Side-chain substitutions in a minibinder against a bacterial peptidase A2 domain-containing protein

The starting design was a 70-residue helical minibinder, modelled with its second and third helices lying across several strands and a neighbouring helix of a bacterial peptidase A2 domain-containing protein. All structures and effects on binding were computed, not measured, and reflect a structure prediction model's assessment of the interface.

Target sequence: MELSRVSGRLTGPTGRSERVELLVDTGATLLVIPHDLAERLDVAPLRTQPVVIAGGQRDIWPVGEVRLAVNGQEVTTPCFIAPGGPALLGAVALESLFLAVDPVARRLIPVEGFVG

Starting binder sequence: SQLREFKRMVRRYRRELRRVAGDPRAFEAKSVEAFWALMAAIDHAAESVKERLRRLSREFRQFVLDLRDQ

Modelled complex:
Amino acid sequence: MELSRVSGRLTGPTGRSERVELLVDTGATLLVIPHDLAERLDVAPLRTQPVVIAGGQRDIWPVGEVRLAVNGQEVTTPCFIAPGGPALLGAVALESLFLAVDPVARRLIPVEGFVG
Amino acid sequence: SQLREFKRMVRRYRRELRRVAGDPRAFEAKSVEAFWALMAAIDHAAESVKERLRRLSREFRQFVLDLRDQ
């Protein structure tokens, strides 16, 4: 099995921007970015959030906000700021971009979304 | 050493958080401040000590969860 990867662009509140490789991980609630990337983009934590990590253990991580562009779709989305590791494209970010994983084609496809 | 300095930082934040544990807004603000400071310290530390600092940071986050649940 190979991990799905997509290229995206992250832009912080001061306009700093970087292209990043995102690992698609629908098991992650939010977009995850490493702390060094958050610092470079001036993305500061706004609050903390209790989470459950692998193995069911409780943890608590800082949460910020960042502008994310993938496949021509763009949104401001909350993100976990992790002490290290890869950037992960999580479920909330995917839904906010109106993108879904096509497991057969192994790519992101646009979806319409629902109101009400 | 970086380890000793980090432990001092952790002890200071634990004390400060206990002091504001009854004030949700102050507790949250201090938690955000602490997590950012600890993450910055880890990021700038020598590679040889980072894993030990990450372990201490995880223990600190467990302290925050426990205190929050009180």

On binder helix 2, V32, F35, W36 and M39 covered a largely nonpolar surface that included target P45, I60, P62 and I81. Helix 3 ran beside the target strand bearing R58, D59 and I60. Each variant was made from the running best, initially this design, and compared with it. Substitutions always refer to the binder.

The first variant, L65H, replaced a helix 3 leucine that rested against target P50, R58, D59 and I60. It was predicted to be strongly deleterious, and the binder could not be placed with confidence. The flat, polar imidazole was probably a poor substitute for leucine between a proline and an isoleucine.

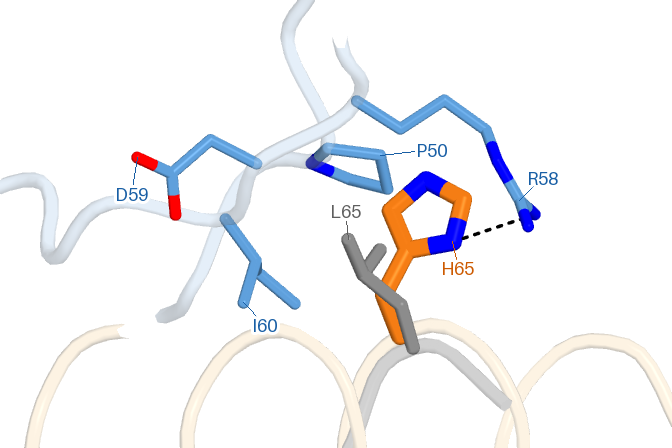
L65H beside target P50, R58, D59 and I60, with the old side chain in gray, the new one in orange and target residues in blue. Each close-up shows one of several predicted models, with close polar atoms joined by dashes; the discussion ignores those that don't recur across predictions.

L65R put a long, positively charged side chain at the same site. Computed binding went down sharply, and no reliable pose emerged. Arginine would bring charge into a nonpolar contact and close to target R58, either of which might account for the loss.

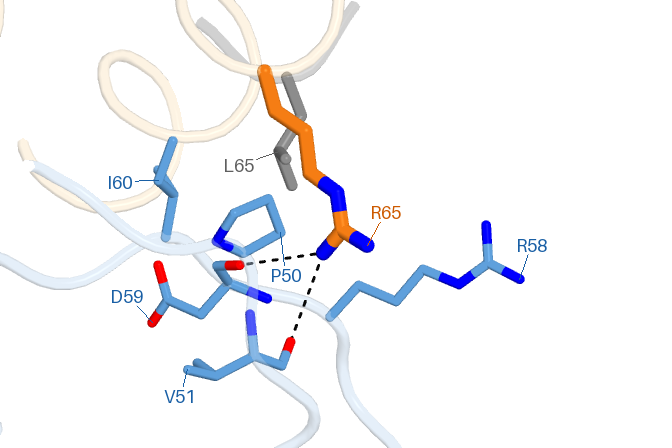
L65R with target P50, V51, R58, D59 and I60.

F35R, A40H and V64M were introduced together. Binder F35 had lain against target T48, I60 and P62, whereas A40 only grazed target H35 and E39, and V64 target I60. The combination was computed to be unfavorable. The arginine hydrogen-bonded to the backbone of target I60, the histidine bonded to target E39, and the methionine met target I60. However, binder R61 and Q62 lost their hydrogen bonds to the target backbone, which, with the loss of the phenyl ring's packing, may have outweighed the gains.

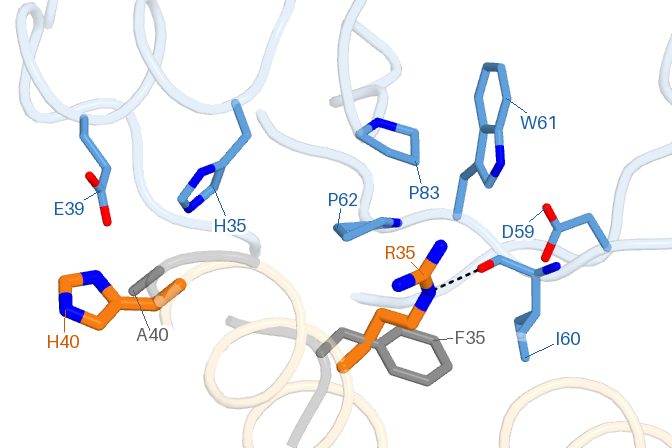
F35R and A40H among target residues including H35, E39, I60 and P62.

D43S altered a helix 2 aspartate that touched target H35 and lay near the like charge of target E39. The substitution was predicted to be beneficial, and this variant became the running best. Serine made only light contact with target H35 and D36, and binder R61 lost its backbone hydrogen bond. Relief of charge repulsion was therefore a plausible explanation in this background.

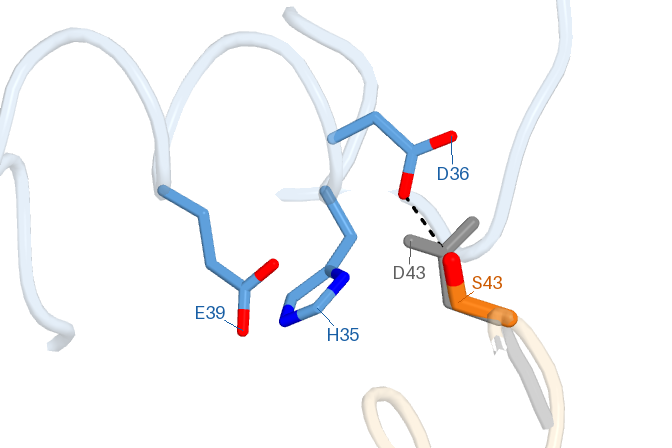
D43S beside target H35, D36 and E39.

The next variant combined F35Y, S43A and Q62K. These changed the ring lying on target T48, I60 and P62, the newly introduced serine, and a glutamine that hydrogen-bonded to the backbone of target R58. Together they were predicted to weaken binding greatly, leaving no dependable model of the complex. A buried tyrosine hydroxyl or the missing glutamine bond could have contributed, but the effects were not separable.

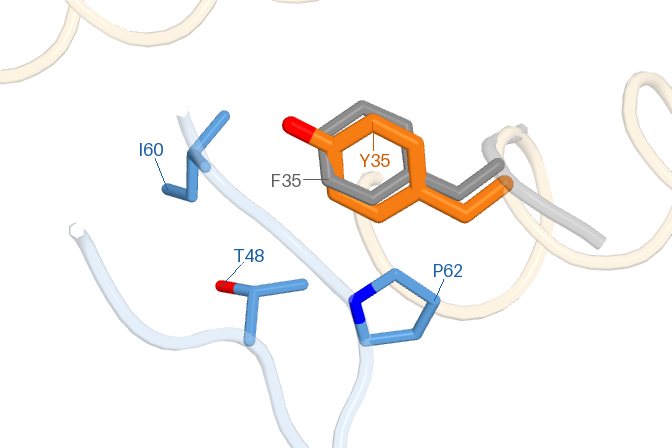
F35Y with target T48, I60 and P62.

A40G, R61V and V64A each shortened a side chain. Binder R61 had formed a salt bridge with target D59 and leaned on target I60, while the other residues hardly reached the target. Computed binding fell steeply, and the binder's placement was uncertain. Removal of the salt bridge was a likely cause, although glycine may also have destabilized helix 2.

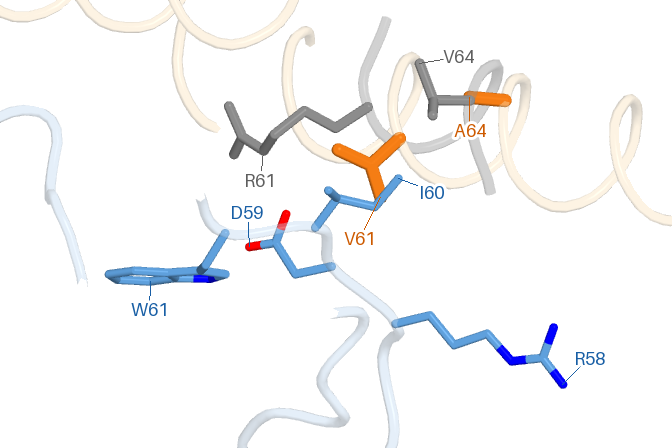
R61V and V64A beside target R58, D59, I60 and W61.

L65D exchanged the leucine lying between target P50 and I60 for a short acidic residue. It was computed to be highly unfavorable and gave no trustworthy pose. Aspartate presumably sacrificed nonpolar surface while placing a negative charge near target D59.

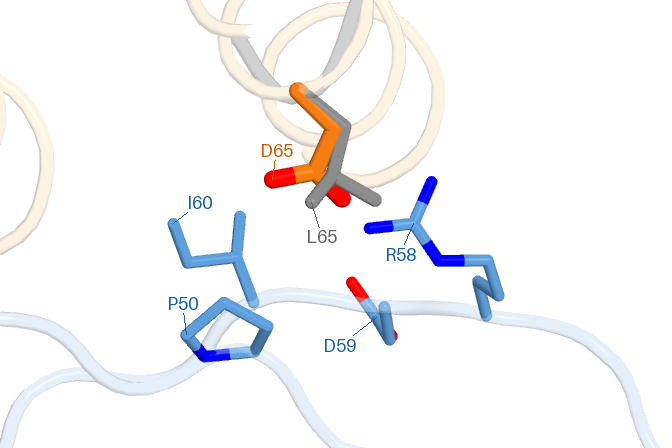
L65D laid onto the earlier design's pose, with target P50, R58, D59 and I60.

E28L was paired with L65Y. Binder E28, on helix 2, had contacted target R47 and hydrogen-bonded to both the side chain and backbone of target T48; binder L65 occupied its site by target P50 and I60. The pair was predicted to diminish binding severely, and no convincing arrangement was found. A leucine side chain cannot make the glutamate's hydrogen bonds, and tyrosine may have been too bulky, so either could have been responsible.

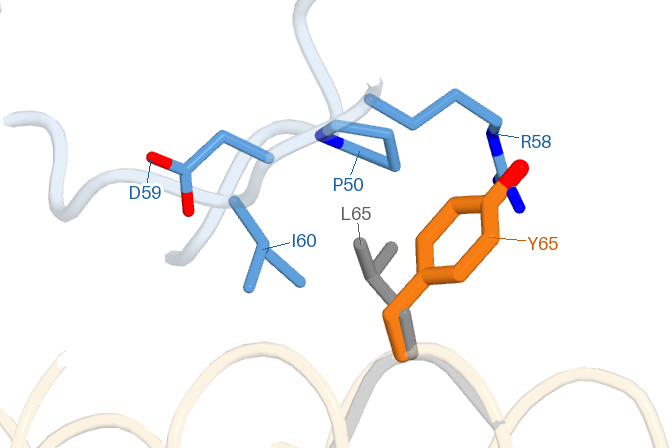
L65Y superimposed on the earlier design's pose, beside target P50, R58, D59 and I60.

W36Q replaced the helix 2 tryptophan that spread across target H35, A38, E39, P45 and I81. Computed binding went down. The binder adopted a different pose, in which the glutamine touched target I109 and hydrogen-bonded to the backbone of target P110. This shift suggested that the broad indole ring helped hold the binder at its original site.

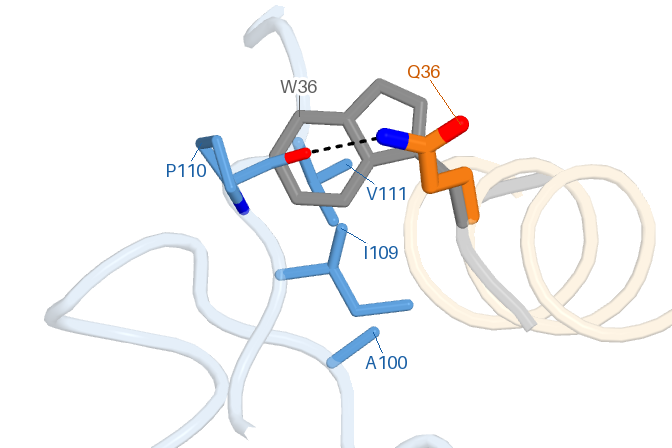
W36Q with the old binder laid onto the new pose, near target A100, I109, P110 and V111.

Q62Y changed only the helix 3 glutamine that bonded to the backbone of target R58. The predicted effect was strongly deleterious. Tyrosine merely brushed target Q57 and R58, apparently giving up the hydrogen bond without gaining useful packing. An exposed strand backbone is generally easier to satisfy with a flexible amide than with a rigid ring.

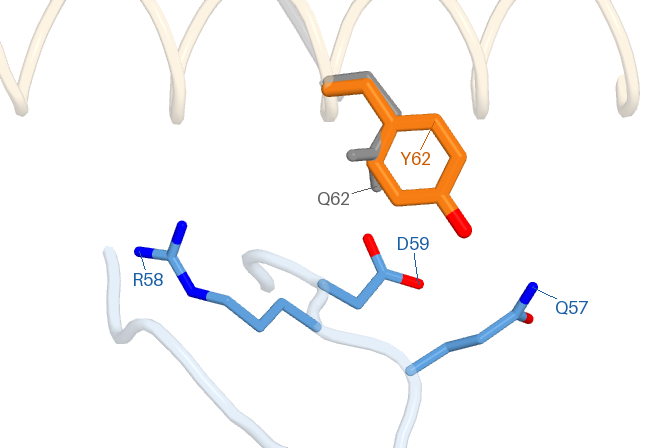
Q62Y beside target Q57, R58 and D59.

E28F, F35A and Q62Y together altered the hydrogen-bonding partners of target T48 and R58 and the ring over target I60 and P62. This variant was computed to be very unfavorable, with no well-defined pose. Q62Y alone had already produced a large predicted loss, so the separate costs of the other substitutions could not be judged.

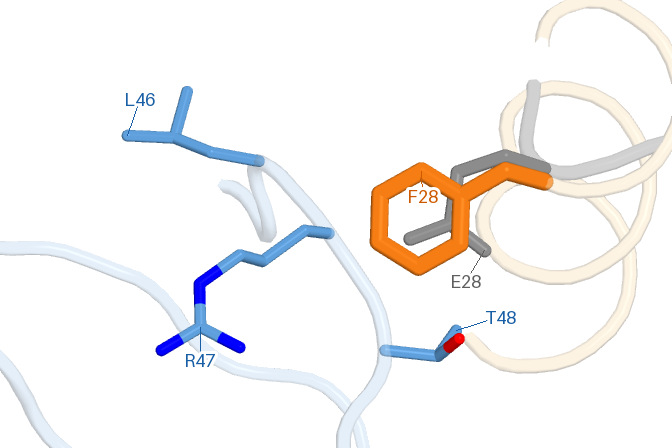
E28F laid onto the earlier design's pose, with target L46, R47 and T48.

L65E placed a longer acidic side chain where leucine met target P50, R58, D59 and I60. It was predicted to weaken binding greatly, and the complex could not be modelled reliably. The extra methylene relative to aspartate did not appear to help, consistent with a site that favored nonpolar packing over charge of either sign.

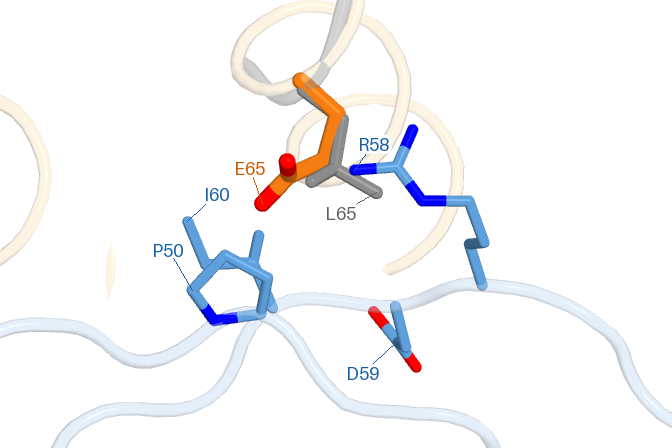
L65E overlaid on the earlier design's pose, with target P50, R58, D59 and I60.

H44Y and R61Y replaced a histidine that scarcely reached target E39 and the arginine that paired with target D59 and lay on target I60. Computed binding dropped sharply, without a credible pose. As in the variant containing R61V, loss of the salt bridge was a reasonable explanation, though neither variant isolated it.

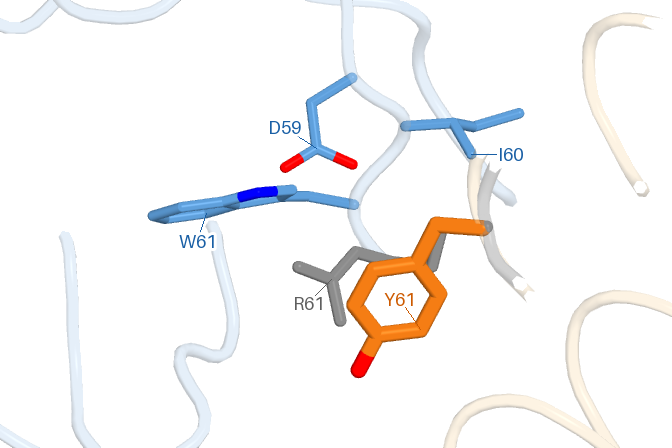
R61Y laid onto the earlier design's pose, beside target D59, I60 and W61.

F35S, S43K and H44K all fell on helix 2. The phenylalanine had covered target T48, I60 and P62, while the serine and histidine skimmed the target helix around H35, D36 and E39. The set was predicted to be deleterious. Binder K43 contacted target D36 and formed a salt bridge with target E39, but binder K44 found no steady partner and S35 retained only a slight touch on target P62. Binder W36 and M39 also lost some packing. The new charge pair probably could not compensate for the thinner nonpolar core.

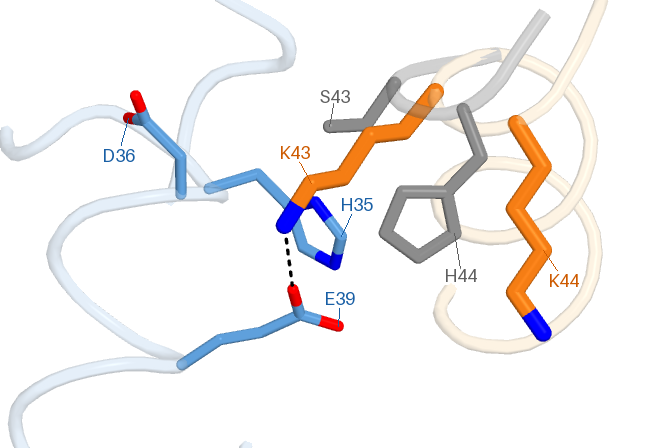
S43K and H44K with target H35, D36 and E39.

A40S and R58F changed an alanine in marginal contact with target H35 and E39 and the binder's own R58, a helix 3 residue with no consistent target contact. The pair was predicted to boost binding and was carried forward with D43S in the running best. Binder F58 lay against target Q57 and D59, while S40 remained marginal. The added packing seemed the likelier source of the gain, although neither substitution was tested alone.

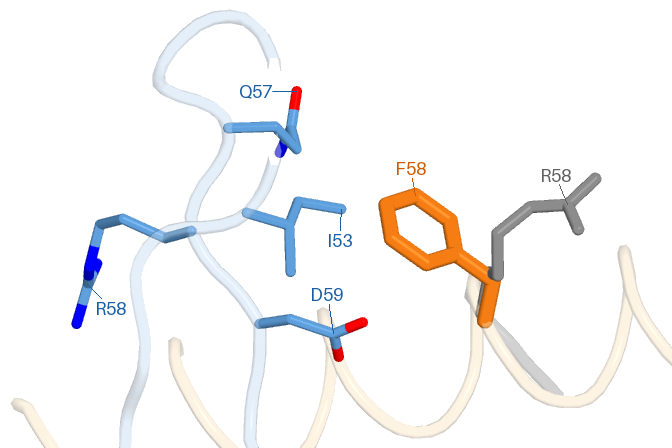
Binder R58F with target I53, Q57, R58 and D59.

V32M lengthened a helix 2 side chain that sat against target P45 and R47. It was predicted to be neutral and was not retained. Methionine kept those contacts and reached target L46, and binder V64 settled onto target I60. The additional contacts brought no evident benefit, perhaps because ordering a flexible side chain offset them.

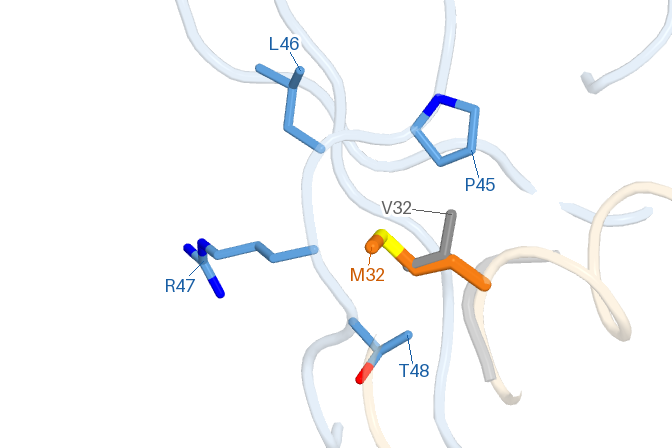
V32M beside target P45, L46, R47 and T48.

F35L, S43D and R68I were made together. In the running best, the phenylalanine covered target T48, I60 and P62, the serine now hydrogen-bonded to target D36, and the arginine rested on target P50. Computed binding went up, and all three substitutions were kept. Leucine preserved the ring's contacts and added target W61, whereas isoleucine only grazed target I60. The restored aspartate hydrogen-bonded to target H35 and the backbone of target D36, although it again lay near target E39. Binder W36 gained contact with target P62 but lost target E39, binder V64 met target I60, and binder E28 lost its packing against target T48. A closer nonpolar fit and the aspartate's new bonds may have outweighed the repulsion, but no single substitution could be credited.

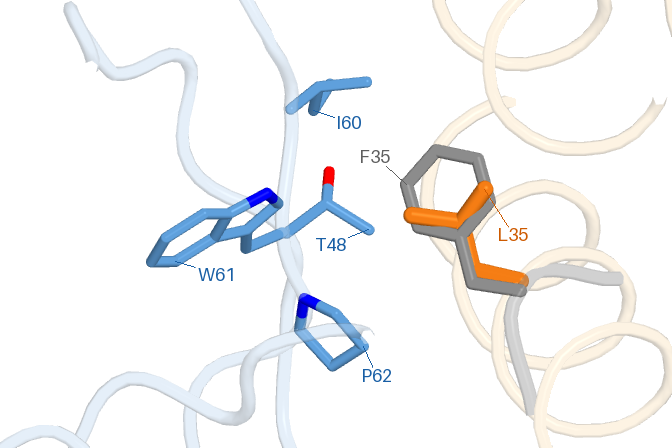
F35L with target T48, I60, W61 and P62.

This variant was the best of the series, with a confidently modelled interface and predicted binding far stronger than that of the starting design. It differed from the start by F35L, A40S, R58F and R68I, position 43 having returned to aspartate.

Final binder sequence: SQLREFKRMVRRYRRELRRVAGDPRAFEAKSVEALWALMSAIDHAAESVKERLRRLSFEFRQFVLDLIDQ

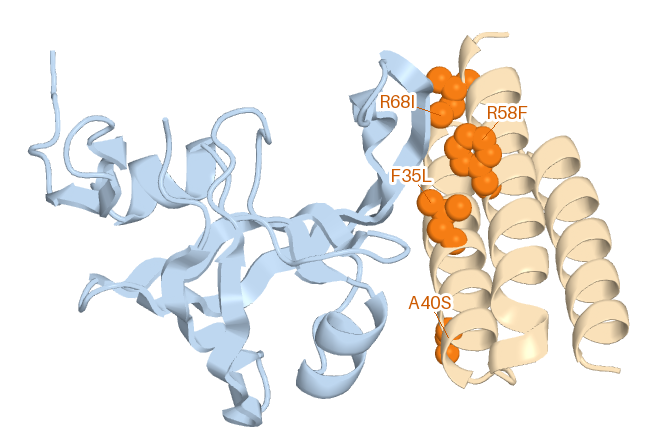
The whole final complex, with the target in pale blue, the binder in pale orange and side chains that differ from the start as orange spheres.

Overall, the predictions favored a nonpolar core over target P45, P50, I60, P62 and I81. Binder position 65 was best served by leucine, position 35 by leucine or phenylalanine, and position 36 by tryptophan. Valine and methionine served about equally at position 32, and binder M39 completed the core but was never varied. Around it, the favored designs kept specific polar partners: binder E28 for target T48, binder R61 for target D59, and binder Q62 for the backbone of target R58, whose side chain paired with the untested binder D69. Phenylalanine at binder position 58, introduced alongside S40, extended the interface, while position 43 accommodated serine or aspartate depending on context.

The predictions most clearly disfavored charged or polar residues at binder position 65, tyrosine at 62 and glutamine at 36. Evidence from combined substitutions also argued against replacing binder E28 or R61, and against small, charged or hydroxyl-bearing residues at 35. New polar contacts at the rim did not rescue computed binding in variants that gave up core packing.